Substitutions in a minibinder against a carrier domain-containing protein

The target was a carrier domain-containing protein, or possibly one domain of it: MNELTITEVEEKIVQLVMNKLSLNEQPSRDDSLKALGLNSVQIVSFVISLEDTFHIAFEDEELHPDQFRTLERLFTLVKNKLTKTL

The starting binder was: NSEEEALTEEEREVIRIRIMARLIRIVRRRLGVSEEMKRIILELFDAILDAIDEILEERRRRRQ

Co-folded model of the target and the binder:
Amino acid sequence: MNELTITEVEEKIVQLVMNKLSLNEQPSRDDSLKALGLNSVQIVSFVISLEDTFHIAFEDEELHPDQFRTLERLFTLVKNKLTKTL
Amino acid sequence: NSEEEALTEEEREVIRIRIMARLIRIVRRRLGVSEEMKRIILELFDAILDAIDEILEERRRRRQ
Repeated sequence: MNELTITEVEEKIVQLVMNKLSLNEQPSRDDSLKALGLNSVQIVSFVISLEDTFHIAFEDEELHPDQFRTLERLFTLVKNKLTKTL
Repeated sequence: NSEEEALTEEEREVIRIRIMARLIRIVRRRLGVSEEMKRIILELFDAILDAIDEILEERRRRRQ
């Protein structure tokens, strides 16, 4: 078990998203991040920030834009990477 | 599904993201650049990929 709770992981992700997109308010879990300005450049910048923050490395297959479409998708992506499901 | 090699907009976006991620990881590993500089470098990579797409699209039109 890692030392971060699920809630702490989600809070860190939200902070990174708001920072990268310069948002003043937290989006809903189902809001389209693409509509909020998450383009290909921002996705890559965000991927790197996630890797540095959580000490993970995403595989090429995980870098699909669908994974970054909403906070809910993004939470699932990062949690799966951290739990190392067997 | 079909084996044709036509790329959708989504597939093109995936390829661009994977290329840019690979390139910026090299830059990060070698140069220790700031967050602002990483963003600028990614914008340059994106512009280069746009130019390549334009050239390829032009060649396709000329073949017809």

All structures and binding effects described here were predicted by computation, and none was measured.

1. Four binder substitutions, I to H at position 17, R to V at 18, R to E at 25 and K to I at 38, sharply decreased predicted affinity. In the starting design, binder I17 lay against target S40, I43, V44 and P65, while binder R18 hydrogen-bonded to the backbone of target D60 and binder R25 paired with target E51. The variant could not be placed reliably, perhaps because histidine suited the largely nonpolar patch poorly and glutamate repelled E51.

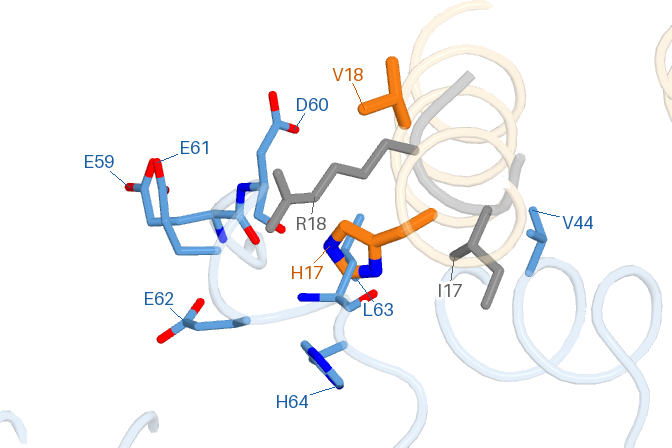
I to H at position 17 and R to V at 18, overlaid on the earlier pose near target V44 and D60, with old side chains gray, new ones orange and target residues blue. Dashes in these pictures mark polar contacts in a single prediction; a bond that most other predictions lack is treated as absent in the text.

2. Changing I to V at position 17, R to P at 25, R to K at 28 and D to I at 46 was predicted to be very harmful. Binder R28 had rested on target I48 and formed salt bridges with target E51 and D52. No dependable complex emerged, but proline could have distorted the first helix, which carried most of the interface.

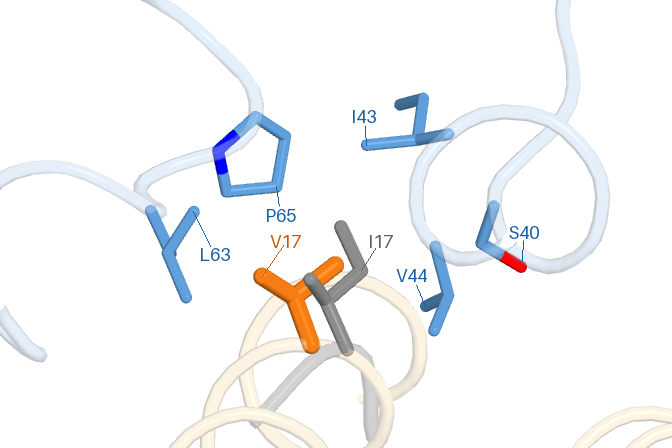
I to V at position 17, beside target I43, V44 and P65.

3. With I to L at position 17, R to L at 18 and R to P at 28, the design was far less likely to bind, by the model. Its placement was uncertain. Leucine could not reproduce the arginine side chain's hydrogen bond to target D60, and proline again put a helix breaker where salt bridges had been.

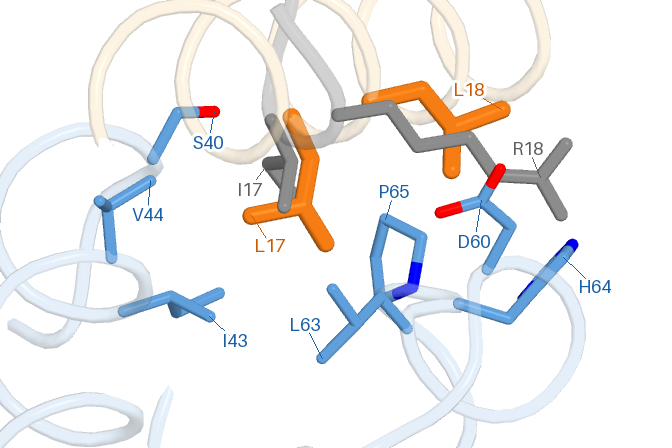
I to L at position 17 and R to L at 18, near target V44 and D60.

4. The single substitution I to T at position 24 was predicted to impair binding. The isoleucine had leaned on target I48, and the variant had no trustworthy pose. A smaller, more polar side chain probably covered that hydrophobic residue less well.

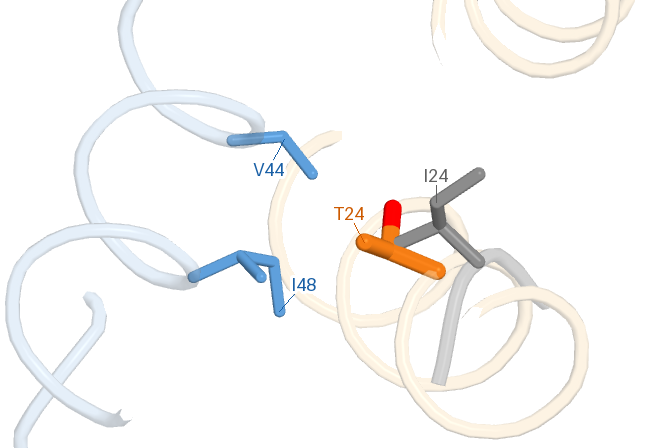
I to T at position 24, with target V44 and I48.

5. Together, S to I at position 2, V to T at 14, R to Q at 39 and A to T at 51 left predicted affinity about the same. Threonine, similar in shape to valine, kept the contacts with target H64 and P65, and the other positions touched the target little or not at all. Binder R18 gained a hydrogen bond to the backbone of target L63, but the starting design remained the baseline.

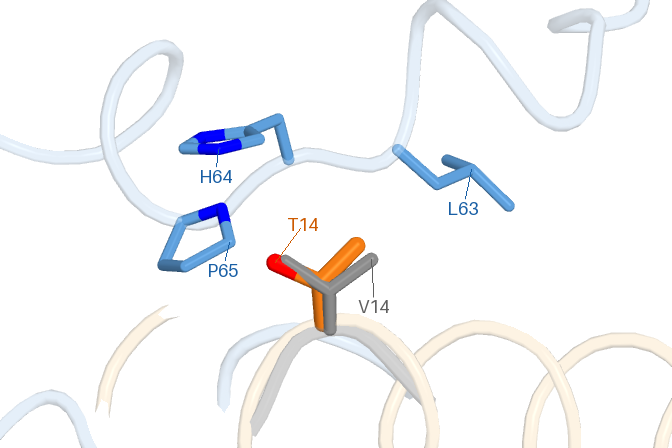
V to T at position 14, with target H64 and P65.

6. A variant with E to L at position 10, V to T at 14, R to K at 16 and A to H at 21 was superior by the score and became the baseline. Where alanine had scarcely reached the target, binder H21 packed against target V47 and L63 and hydrogen-bonded to target E51. Binder L10 covered target H64 and P65 and removed a negative charge near target D66. Either change could have outweighed the losses, which included the bonds from binder R25 to the target F58 backbone and from binder R28 to E51.

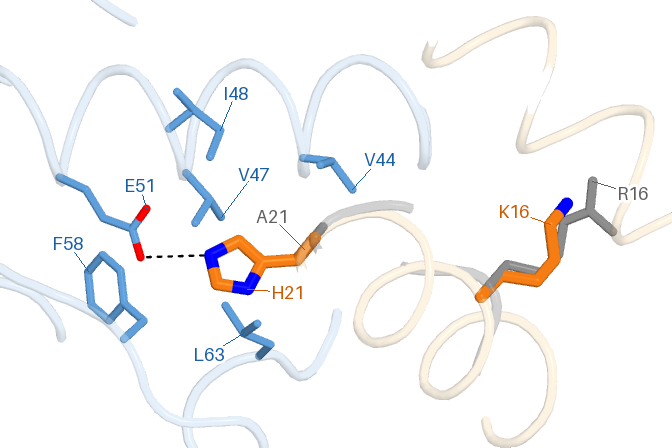
A to H at position 21 and R to K at 16, with target V47, E51 and L63.

7. Predicted affinity fell steeply with I to F at position 17, I to W at 24 and R to E at 28. The model gave no reliable arrangement to inspect. The aromatic rings may have been too bulky against target V44 and I48, and glutamate put a like charge where arginine had paired with target D52.

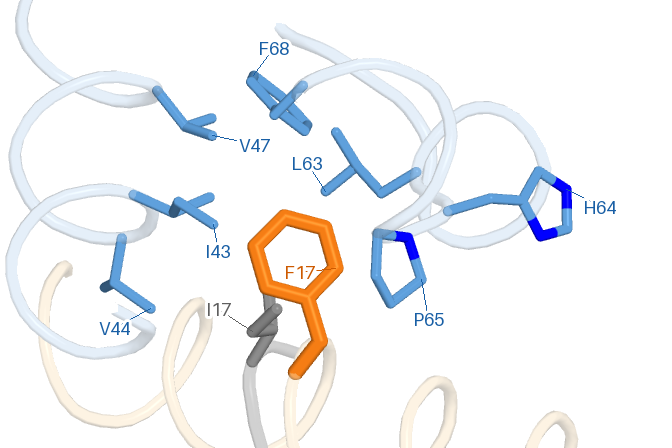
I to F at position 17, among target I43, V44 and P65.

8. Substituting E to L at position 13, I to M at 24 and D to S at 46 was predicted to improve binding, and all three were carried forward. Binder L13 stayed on target P65 but gave up glutamate's hydrogen bond to target S40, which binder K16 took over. Binder M24 kept a nonpolar contact with target I48, while binder S46 only grazed target V41, where aspartate had packed. Binder R25 also regained the target F58 backbone. No one substitution could be credited.

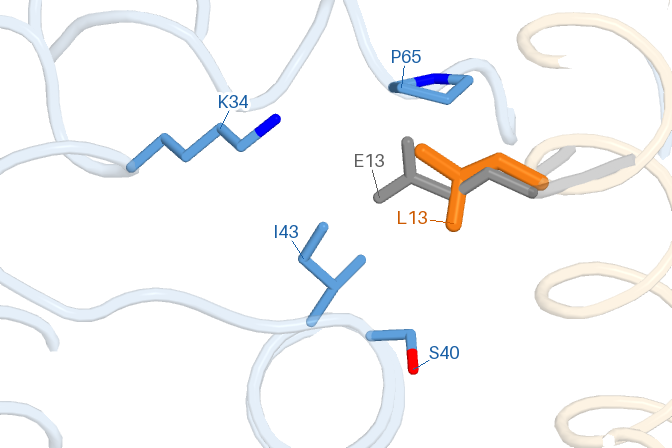
E to L at position 13, near target K34, S40 and P65.

9. The combination of L to N at position 10, H to I at 21 and R to N at 25 was inferior by the score. Binder N10 lost the packing on target H64 and P65. Binder I21 still made nonpolar contacts but could not hydrogen-bond to target E51, and binder N25 held neither E51 nor the target F58 backbone. Leaving that glutamate without either partner probably contributed.

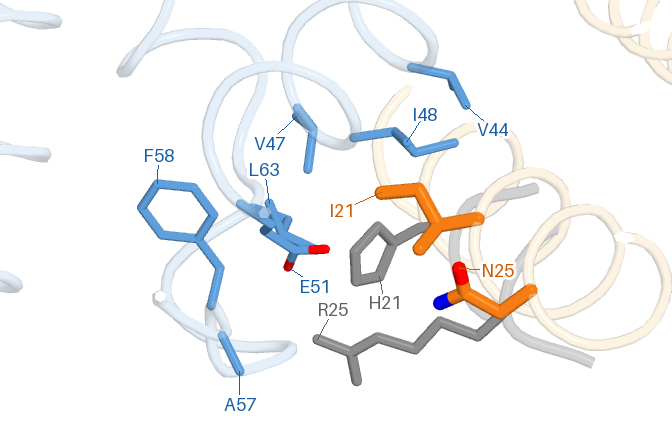
H to I at position 21 and R to N at 25, with target V47, E51 and F58.

10. On its own, R to N at position 22 decreased predicted affinity. A salt bridge with target D60 became a hydrogen bond to the same residue, suggesting that the positive charge mattered beyond simply making a polar contact.

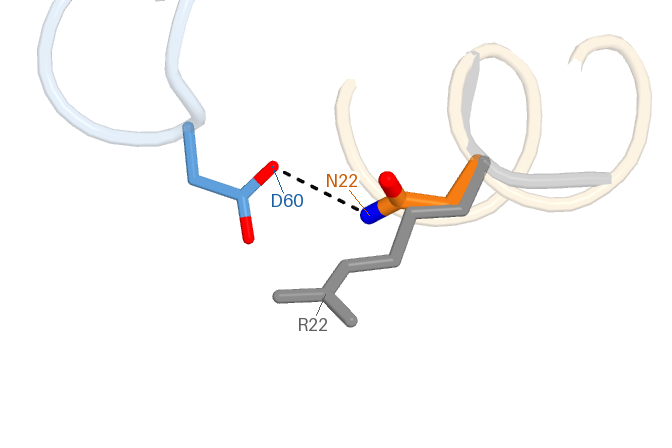
R to N at position 22, beside target D60.

11. Changing L to S at position 13, T to L at 14, R to K at 18 and S to V at 46 was predicted to impair binding severely. No pose was convincing. Binder L13 and T14 had both packed against target P65, and binder R18 had bonded to the backbones of target D60 and L63. Lysine kept the charge but lacked the broad guanidinium group that probably allowed this bridging.

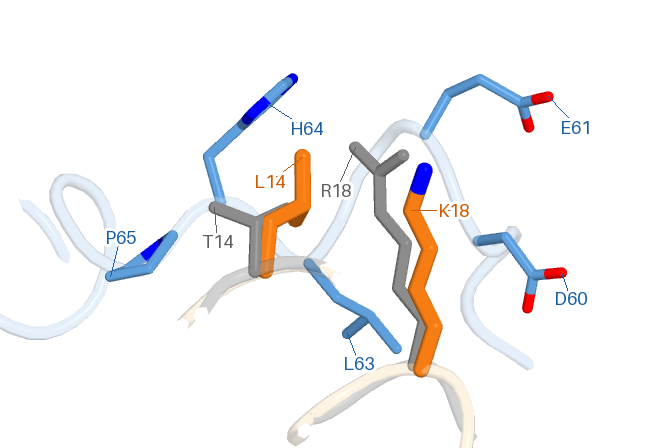
T to L at position 14 and R to K at 18, near target D60, L63 and P65.

12. The variant carrying I to S at position 17, H to Y at 21 and R to E at 25 was far inferior by the score. Without a reliable complex, the causes could only be inferred. Serine would have left target I43, V44 and P65 poorly covered, while tyrosine might have crowded target E51 and glutamate repelled it.

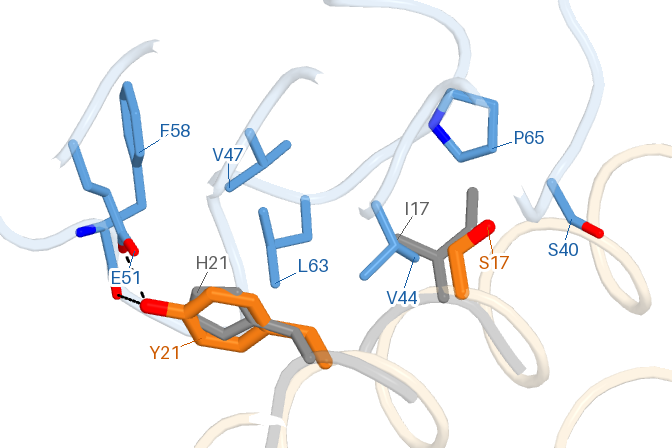
H to Y at position 21 and I to S at 17, with target V44, E51 and P65.

13. By the model, R to S at position 18, R to L at 25 and R to M at 28 made binding much less likely. These arginines had engaged target D60, E51 and D52, respectively. Removing so much positive charge and hydrogen bonding opposite an acidic surface plausibly explained why no clear binding mode was found.

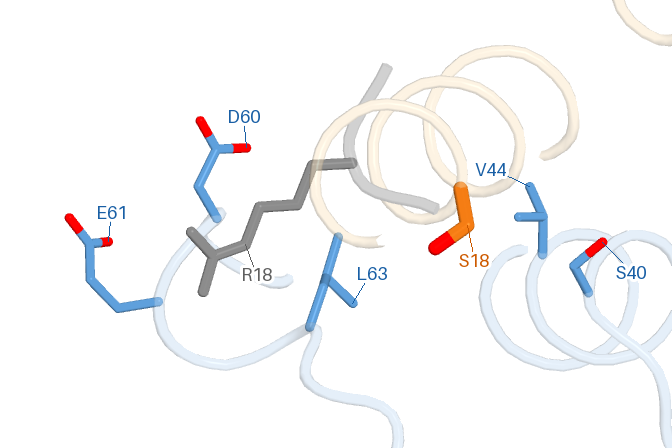
R to S at position 18, overlaid on the earlier pose near target D60 and L63.

14. The substitution E to L at position 3 was predicted to be harmful. Neither residue made steady contact with the target, and binder R28 actually gained a salt bridge with target E51, so the contacts did not explain the result.

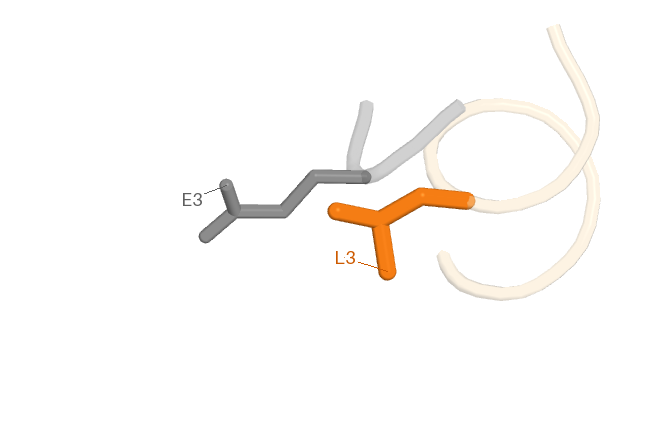
E to L at position 3, with no target residue near enough to draw.

15. The substitution E to P at position 3 was predicted to be harmless, though it brought no gain and was not kept. Proline also stayed clear of the target, and it is often tolerated at the start of a helix. Losing the glutamate was therefore unlikely to be the whole reason for the leucine result.

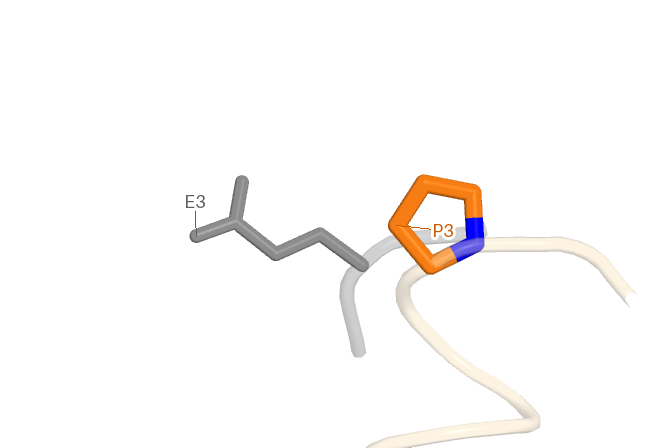
E to P at position 3, with no target residue in range.

16. Changing only S to F at position 46 greatly decreased predicted affinity. The ring packed against target S40, V41 and V44, where serine had made little contact. However, binder K16 lost its hydrogen bond to S40, binder R18 lost the target L63 backbone, and binder K38 came off target I48. Bulk on the second helix apparently disturbed more useful contacts than it supplied.

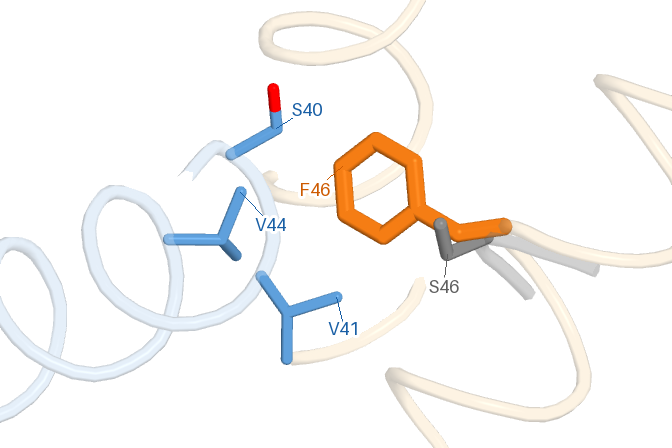
S to F at position 46, with target S40, V41 and V44.

17. With R to Y at position 28, the design was less likely to bind, by the model. Tyrosine preserved the packing on target I48 but not the salt bridge with target D52, and binder R18 and K38 again lost their contacts with target L63 and I48. Packing alone seemed insufficient here.

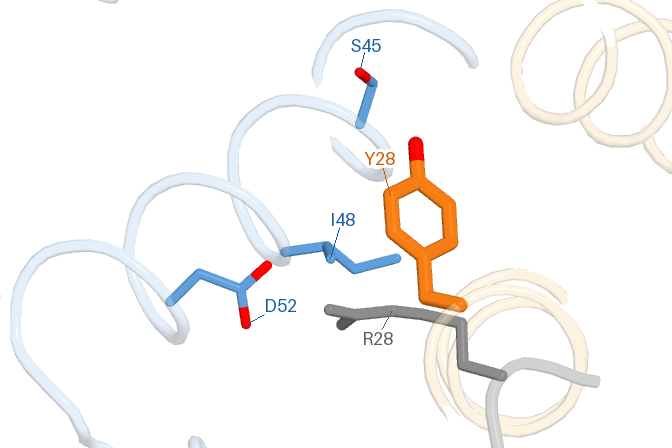
R to Y at position 28, beside target I48 and D52.

18. Combining I to L at position 17, R to L at 18, H to S at 21 and S to A at 46 was predicted to be highly harmful. The variant could not be positioned with confidence. Leucine at 18 had no side-chain donor for the target D60 and L63 backbones, and serine at 21 was probably too short to reach target E51, though neither effect was isolated.

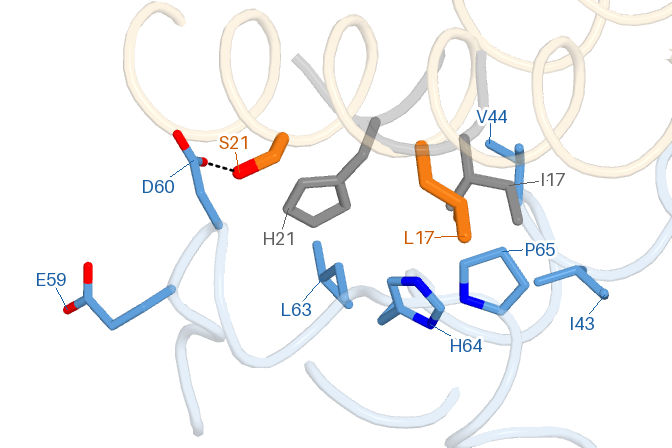
I to L at position 17 and H to S at 21, near target V44, L63 and P65.

19. Alone, K to I at position 38 increased predicted affinity and was kept. Lysine had packed against target I48, whereas isoleucine only brushed it, so interface packing did not explain the gain. Relief of repulsion was possible, since binder K38 had sat near target K20 in variant 6. The result also suggested that variant 1 had suffered from its other substitutions, although its baseline differed.

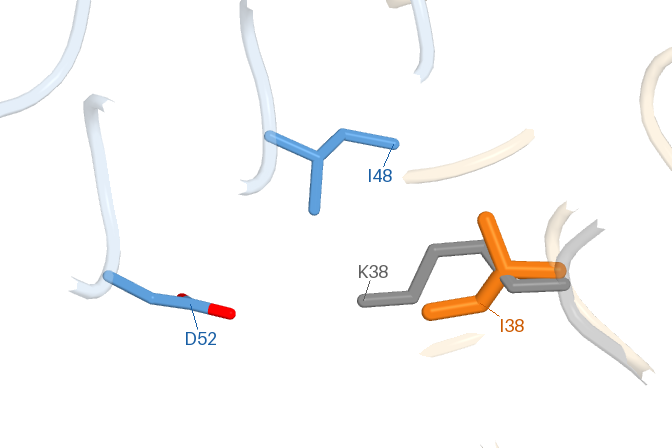
K to I at position 38, with target I48 and D52.

Variant 19 was the best design, far superior to the start by the score and with a confidently modelled interface. It carried the new binder residues L10, L13, T14, K16, H21, M24, I38 and S46: NSEEEALTELERLTIKIRIMHRLMRIVRRRLGVSEEMIRIILELFSAILDAIDEILEERRRRRQ

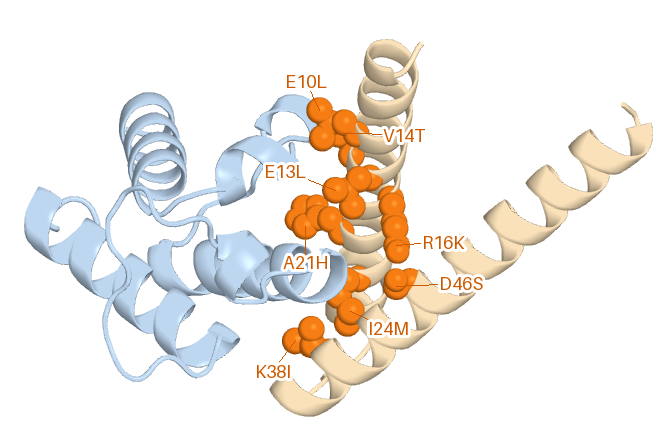
The whole final complex, with the target pale blue, the binder pale orange and side chains that differ from the start as orange spheres.

The predictions favored a first helix that combined moderately sized nonpolar side chains with well-placed arginines. Binder L10, L13 and T14 gathered around target P65, binder I17 and M20 covered target V44, and binder M24 met target I48. Every replacement of binder I17 or R18 scored much worse, but always alongside other substitutions, so their individual importance remained an inference.

On the acidic side, the model favored binder R18 against the target D60 and L63 backbones, and binder R22, R25 and R28 paired with target D60, E51 and D52, respectively. Single substitutions supported arginine at 22 and 28. Histidine at 21 offered both packing and a hydrogen bond to target E51. On the second helix, binder L42 and E43 rested on target V44 and V41, and the preferred design had isoleucine at 38 and a small residue at 46.

The predictions argued against neutralizing or reversing the interface arginines, putting proline within the contact stretch of the helix, making the hydrophobic contact at 24 small and polar, or placing a bulky ring at 46.